# Shaping a minibinder against adenylate kinase

The binder covers a surface of bacterial adenylate kinase where hydrophobic side chains and exposed loop backbone lie among charged residues, many of them arginines. It is a 63-residue minibinder with two helices and a short tail.

Target sequence: MRIVLLGPPGAGKGTQAQILSKDLNTPHISTGDMLREALKAATPLGLKAKKYMEKGALVPDKVVIALVSERLSKPDAMKGFILDGFPRTPEQAASLDQSLEKLCMPLDLVLYLKASLEVVIRRLSGRRVCSQCGKNYHLTNFKPTVDGICDNCGGKLFQRPDDKEETIENRLKVYERQTAPLIEYYKNKKSLYEVSGDKEAKLLNLDLMDLFKKKGLLSLRYERN

Starting binder: QATPEEARLARRARARWRRFSELFRQYRAKKGQPGAEELFEQLEKALQAMEDFEDDTGFHLPQ

Here is the predicted structure of the unmutated complex.
């Protein structure tokens, strides 16, 4: 199954990407992961991306699409993938669709994880992050053993400036404005499926598996029996 | 027309990109010499900081 994940911060996108990766036995692929591999690789595409990075320029969409296509052509992604952090615009989405068509790897669906403002505020405002290792904690749901101290490495925990309540609402509005044209693109393609991200991670995963079943993405195994 | 919040997010995103790009230039200039490993560690952290910013804010720089 070939999936694009969309959703604002606090919607549970990263958690669902990890759970779905295990459930579907498919790689979770981010644009950051592809950039890391490009930094290590001496491939023609990696060298091309490096030229833009050396100039302090953003990597052009055409190069990013080619890096995505190269990553998705690897054996571990041939049966499916979960793509996260790309596309981000309708132009990128159209270019991705053209590239996937050439590879005979069209998207099965685009998941848009929506979360209510109340849930986003609760999830982000209570979040604490280790300054040394980056491990996440929550003031009510996942506390450290010792207040303010990371269980993993002993580093100090802090609240990111973006996790303050007044900033969260404005940031969500910016996300929605930037993402609206992309959502419209995928709605017009009839590939967008909106789901509530307000549920606890395991319950949300059950809803996603039920969605896949109702859309016939899992029915082939059922029909064999 | 960028809103004040979009302008603040864009400035923060560009600062992270500039730091990554500067570290990348330094790493490339020092590759194969003593101290290149420490620069590569800083480069990896700068890349992680850009990803963390995008994950935390949902904001991406326009092309």
């Amino acid at each position: 199954m070939r999936i694009v994940l969309l959703g604002p911060p606090g919607a549970g996108k990263g958690t669902q990407a990890q759970i779905l990766s295990k459930d579907l036995n498919t790689p979770h692929i981010s644009t950051g992961d592809m950039l890391r591999e490009a930094l290590k690789a001496a491939t023609p595409l990696g060298l091309k991306a490096k030229k833009y990075m050396e100039k302090g320029a953003l990597v052009p969409d055409k190069v990013v699409i080619a890096l995505v296509s190269e990553r998705l052509s690897k054996p571990d992604a041939m049966k499916g993938f979960i793509l996260d952090g790309f596309p981000r615009t309708p132009e990128q989405a159209a270019s991705l669709d053209q590239s996937l068509e050439k590879l005979c790897m069209p998207l099965d669906l685009v998941l848009y994880l929506k979360a209510s403002l109340e849930v986003v505020i609760r999830r982000l405002s209570g979040r604490r992050v280790c300054s040394q290792c980056g491990k996440n904690y929550h003031l009510t749901n996942f506390k450290p053993t010792v207040d303010g101290i990371c269980d993993n490495c002993g580093g100090k925990l802090f609240q990111r400036p973006d996790d303050k309540e007044e900033t969260i609402e404005n940031r969500l509005k910016v996300y929605e404005r930037q993402t609206a044209p992309l959502i419209e693109y995928y709605k017009n393609k009839k590939s967008l499926y909106e789901v509530s991200g307000d549920k606890e991670a395991k319950l949300l995963n059950l809803d996603l598996m039920d969605l896949f079943k109702k859309k016939g993405l899992l029915s082939l195994r059922y029909e064999r029996n | 027309q960028a809103t004040p919040e979009e302008a603040r997010l864009a400035r923060r995103a560009r600062a992270r990109w500039r730091r990554f790009s500067e570290l990348f230039r330094q790493y490339r200039a020092k590759k194969g010499q003593p101290g290149a490993e420490e620069l590569f560690e800083q480069l990896e952290k700068a890349l992680q900081a850009m990803e963390d910013f995008e994950d935390d804010t949902g904001f991406h720089l326009p092309q």

All structures and binding effects here are predicted by computer, not measured at the bench. Each mutant is built on, and compared with, the working design, meaning the best one so far. Mutations are always in the binder.

## 1. L47→Y

Binder L47, in the second helix, rests on target L35 and R36. What does tyrosine do here?

Predicted affinity falls steeply. The mutant has no reliable pose, so crowding by the larger ring is only a guess.

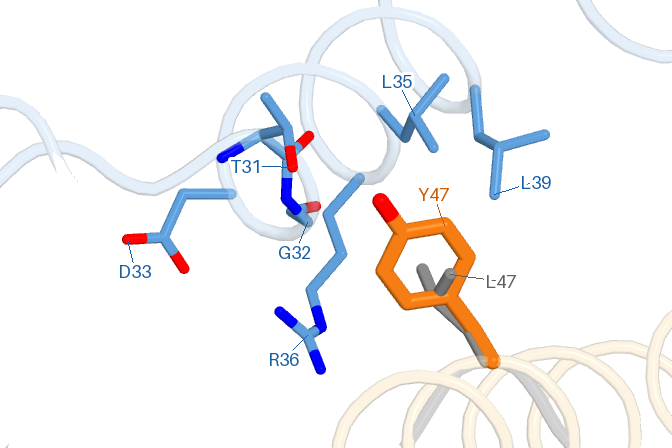
L47→Y overlaid on the earlier pose near target L35 and R36, with the old side chain gray, the new one orange and target residues blue. These views use one predicted model apiece and draw its polar contacts as dashes; the text follows the consensus of the predictions, so the two can differ.

## 2. E5→S

Binder E5, early in the first helix, lies against target N170 and V174. How does the shorter serine compare?

It is predicted to be neutral, and E5 stays. Serine only grazes these residues and target E166, suggesting that the original contact contributes little.

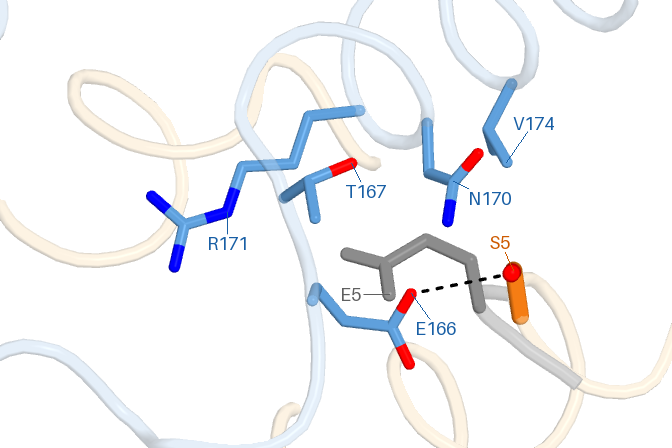
E5→S with target E166, N170 and V174.

## 3. F59→R

In the binder's tail, F59 sits against target V174 and Q178. What happens with arginine?

The mutant is predicted to bind much more weakly, and its placement is uncertain. Arginine probably covers valine poorly and brings positive charge to an arginine-rich region.

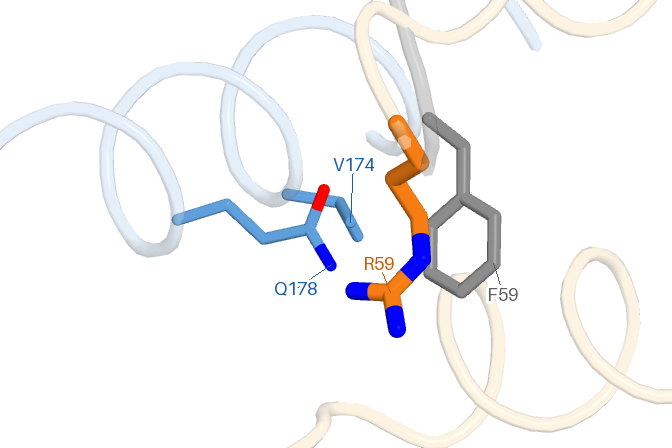
F59→R overlaid on the earlier pose beside target V174 and Q178.

## 4. D52→G

Binder D52, in the second helix, just brushes target R160. What follows from changing it to glycine?

Predicted affinity is lower, with no dependable pose. So faint a contact hardly explains this, but glycine may destabilize the helix, and a negative charge near R160 is lost.

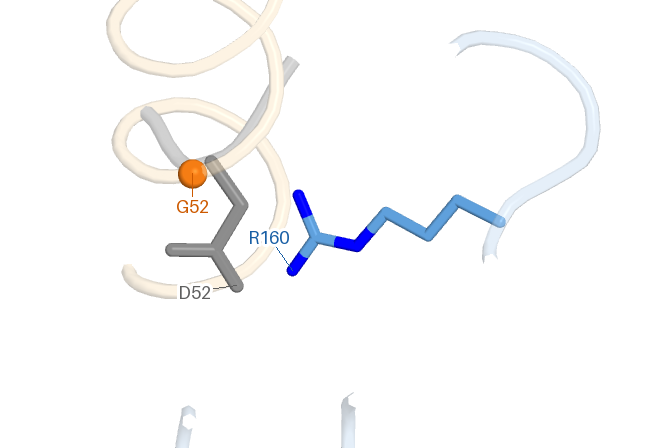
D52→G beside target R160.

## 5. E6→D

Binder E6, in the first helix, touches target V174 and R177, forming a salt bridge with the latter. How does aspartate fare?

The mutation is predicted to be deleterious. No trustworthy pose emerges to show whether the shorter acid reaches R177, so the cause stays open.

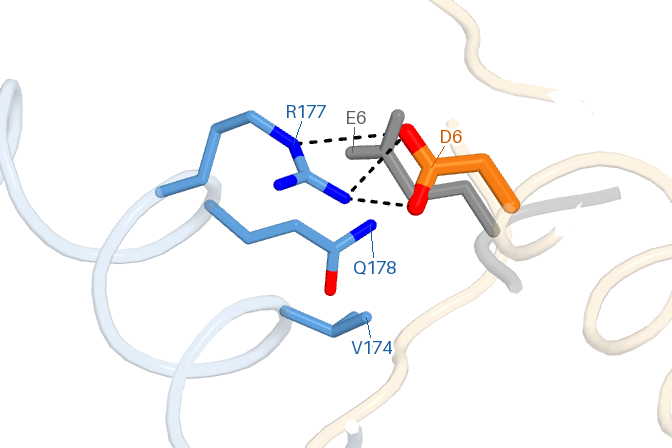
E6→D with target V174, R177 and Q178.

## 6. F24→A

Binder F24, in the first helix, presses on target L39, K50, M53 and E54. What does removing its ring do?

Predicted affinity rises, and this mutant becomes the working design. Alanine barely meets the target, but the binder shifts: its F20 leaves target L39 and gains G56 and A57, while its Y27 reaches target E54. Binder W17 loses its hydrogen bond to target G56. The ring may have held the binder in a less favorable position despite its own contacts.

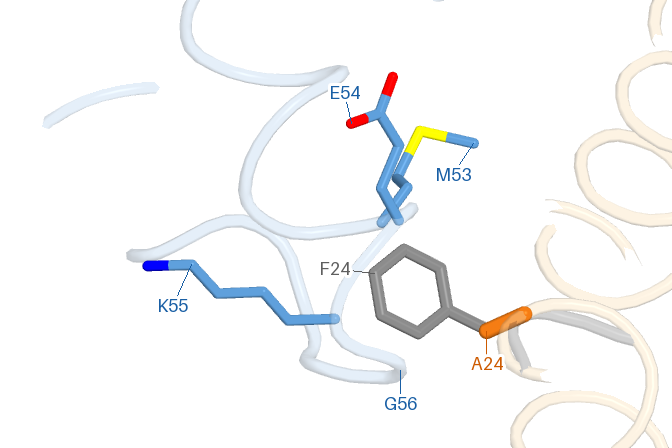
F24→A near target M53, E54, K55 and G56, with the old binder overlaid on the new pose.

## 7. E6→D

In the shifted pose, binder E6 still touches target V174 and pairs with R177. What does aspartate do in this setting?

Predicted affinity holds steady, and E6 is retained. Aspartate keeps the salt bridge but gives up the packing, so charge seems sufficient here. The same mutation can evidently behave differently in different backgrounds.

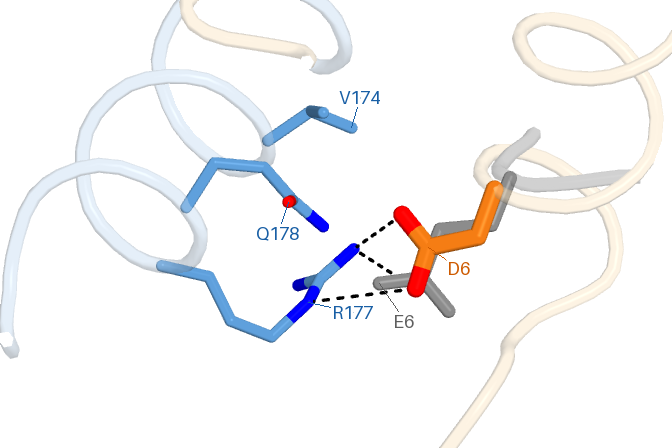
E6→D alongside target V174, R177 and Q178.

## 8. E54→K

The binder's own E54, in the second helix, lies against target R88 and forms a salt bridge with it. What if the charge is reversed?

The change is predicted to be neutral and is not kept. Lysine still lies against R88 despite their like charges, while binder E51 picks up a salt bridge to that arginine, perhaps compensating.

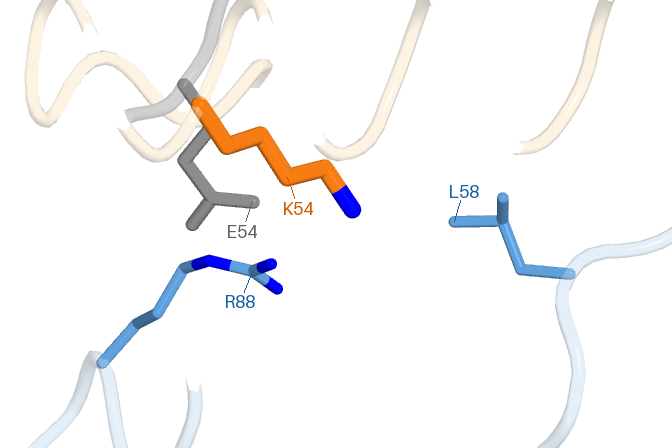
E54→K with target L58 and R88.

## 9. Q48→K

Binder Q48, in the second helix, hydrogen-bonds to target R36. How does lysine perform there?

The mutant is predicted to bind more tightly, so K48 joins A24 in the working design. Lysine lies along R36, a pairing of like charges that does not itself explain the gain. The benefit may arise elsewhere: binder Y27 now hydrogen-bonds to target E54, and binder R28 to the backbone of target K55.

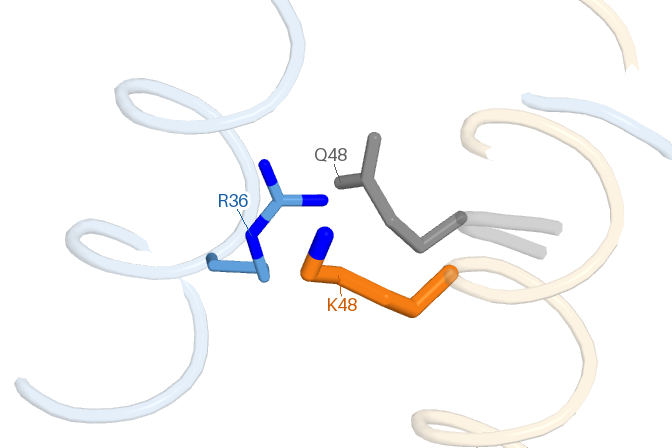
Q48→K beside target R36.

## 10. F20→W

Binder F20, in the first helix, covers target M53 and G56. What comes of a larger aromatic?

Predicted affinity drops sharply. Tryptophan contacts target M53, A57 and L58, but binder Y27 loses its hydrogen bond, and binder F40 and E44 lose their contacts with target M53 and L39, respectively. The extra bulk probably unsettles the neighboring fit.

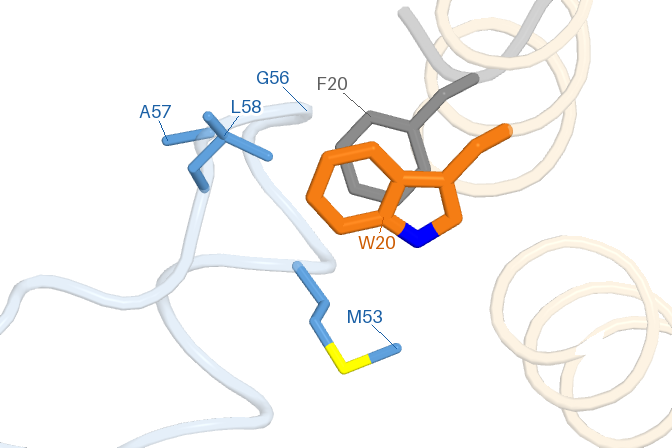
F20→W with target M53, G56, A57 and L58.

## 11. F40→L

Binder F40, in the second helix, leans on target K50 and M53. What is the effect of leucine?

It is predicted to be strongly deleterious. Leucine merely skims target L39, and binder Y27 and R28 lose their hydrogen bonds to target E54 and K55. Hydrophobicity alone seems insufficient without the ring's reach and flat face.

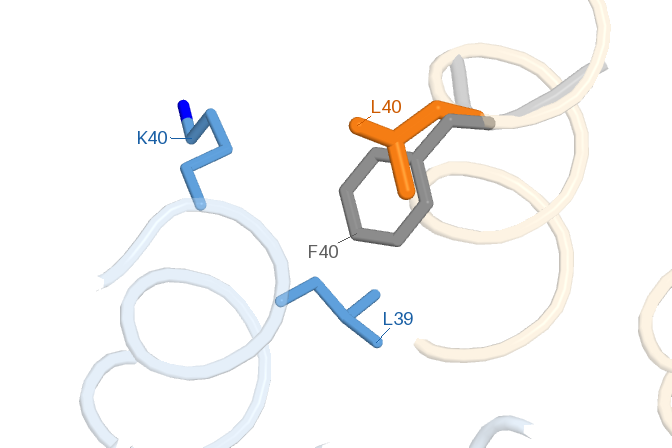
F40→L near target L39 and K40, with the old binder overlaid on the new pose.

## 12. L47→Y

With A24 and K48 in place, binder L47 touches target M53. What does tyrosine do now?

Predicted affinity is higher, and Y47 enters the working design. The tyrosine nestles among target L35, M53, L58 and V59 and hydrogen-bonds to the V59 backbone. Binder D55 and H60 also gain polar contacts with target R88. The earlier shift in pose probably brought this site within reach, which would explain the contrast with the first mutant.

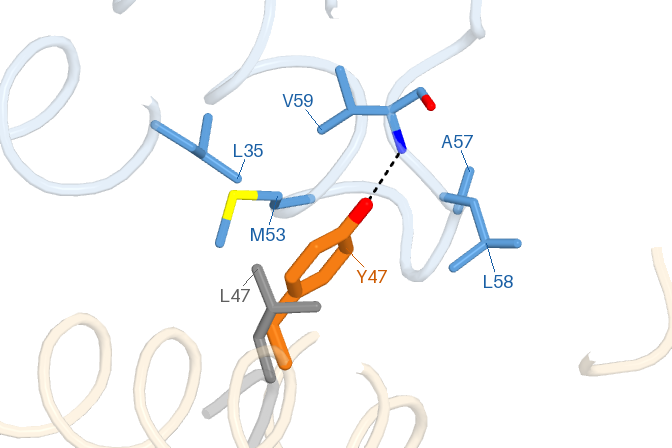
L47→Y among target L35, M53, A57, L58 and V59.

## 13. F20→A

Binder F20 now spans target M53, G56 and A57. What happens when it is trimmed to alanine?

Predicted affinity falls. Alanine makes no lasting contact, and binder Y47 slips off target L35 and L58, trading its backbone hydrogen bond from V59 to A57. With tryptophan also disfavored, phenylalanine appears to be the size that fills this spot and supports its neighbors.

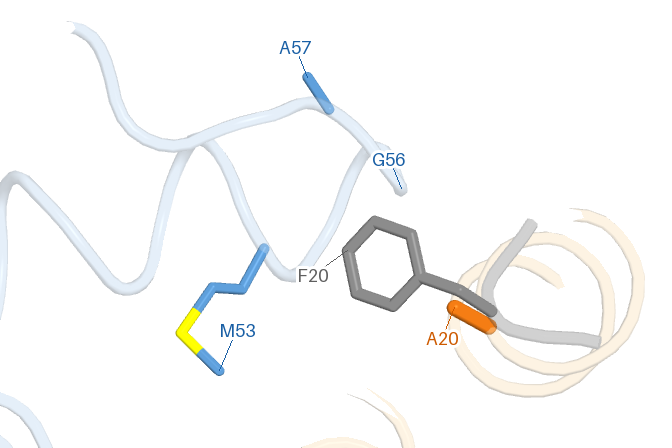
F20→A with target M53, G56 and A57.

## 14. E51→R

Binder E51, in the second helix, forms a salt bridge with target R36. How does arginine compare?

The mutant is predicted to bind more weakly. The new side chain lies against target R88, another positive charge, and binder K48 loses contact with R36. Losing an acid between these arginines is the likely cost, perhaps compounded by repulsion.

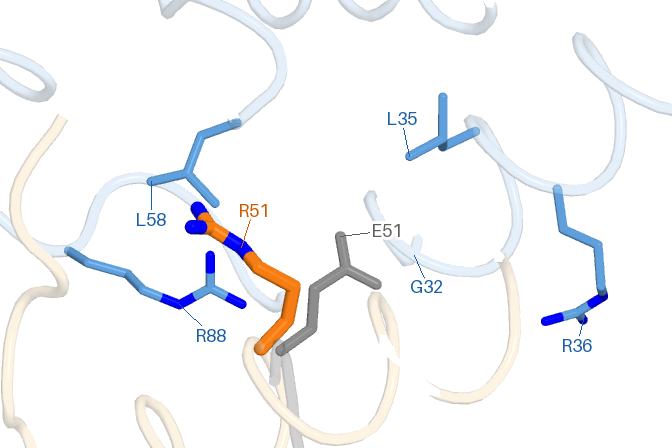
E51→R with target L35, R36 and R88.

## 15. T57→H

Binder T57 ends the second helix, its backbone hydrogen-bonded to that of target Y175. What does histidine change?

Predicted affinity is lower. Histidine rests on target R171, and the backbone bond disappears. The bulkier side chain may keep the two backbones apart.

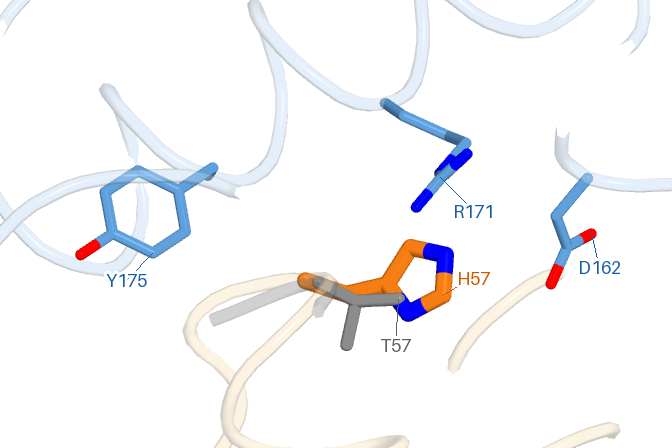
T57→H with target D162, R171 and Y175.

## 16. E51→Y

Binder E51 is still paired with target R36. What about an uncharged aromatic in its place?

This mutation is predicted to be deleterious. Tyrosine lies against target R88 and hydrogen-bonds to it, but the salt bridge goes, as do binder K48's contact with target R36 and binder L43's with target M53. Both replacements at this position abandon R36, suggesting that the acid itself matters.

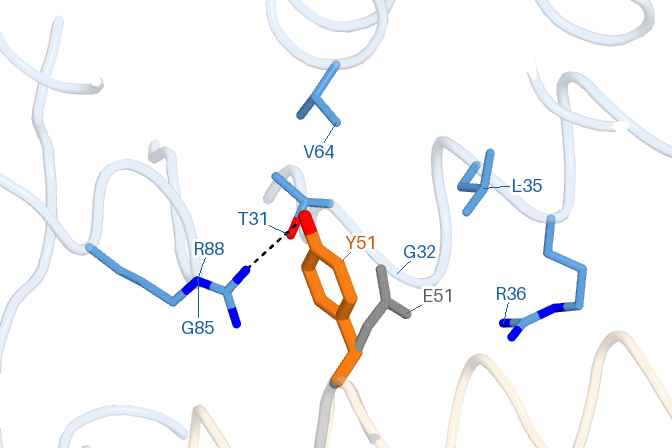
E51→Y with target G32, R36, G85 and R88.

## 17. Y47→W

Binder Y47 sits among target L35, M53, L58 and V59, hydrogen-bonded to the V59 backbone. How does tryptophan do there?

Predicted affinity is far lower. Tryptophan touches the same residues but loses the hydrogen bond, while binder F20, E44 and K48 each lose packing. The site seems to suit tyrosine's hydroxyl and narrower ring.

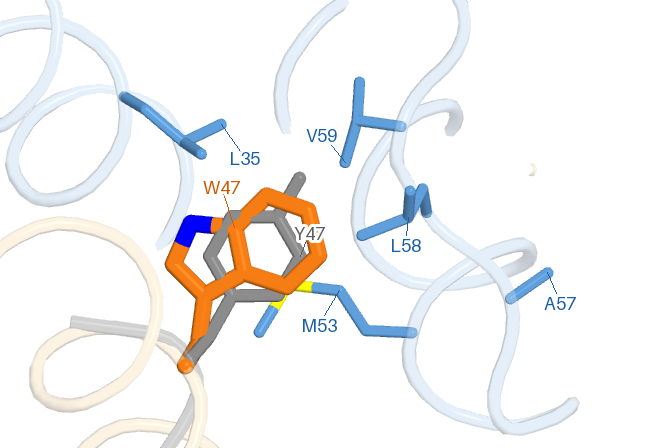
Y47→W among target L35, M53, A57, L58 and V59.

## The final design

The best design carries F24→A + L47→Y + Q48→K. Its predicted affinity is far higher than the starting binder's, and its interface is modelled with confidence.

Final binder: QATPEEARLARRARARWRRFSELARQYRAKKGQPGAEELFEQLEKAYKAMEDFEDDTGFHLPQ

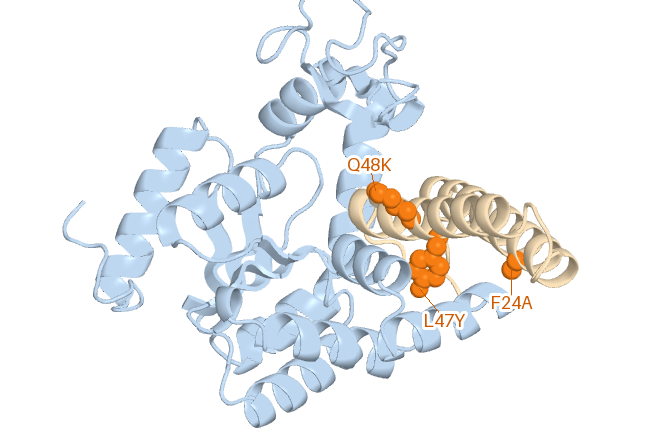
The final complex, with the target pale blue, the binder pale orange and side chains that differ from the start as orange spheres.

## What this target wants

The predictions favor closely fitted aromatics around target M53: phenylalanine at binder positions 20 and 40, and tyrosine at 47, where it can bond to the target V59 backbone. That tyrosine is favored only in the design already carrying alanine at 24, which lets the binder shift, and lysine at 48.

Around this core, the predictions favor acids facing the target's arginines, notably binder E51 at R36 and an acid at binder position 6 for R177. Binder E54 and D55 pair with target R88, and binder D56 with target R160, although position 54 tolerates lysine. Position 5 tolerates serine. Binder T57 and F59 are preferred over the histidine and arginine tried in their places.

The predictions argue against tryptophan at binder positions 20 or 47, smaller side chains at 20 or 40, glycine at 52, and giving up the acid at 51.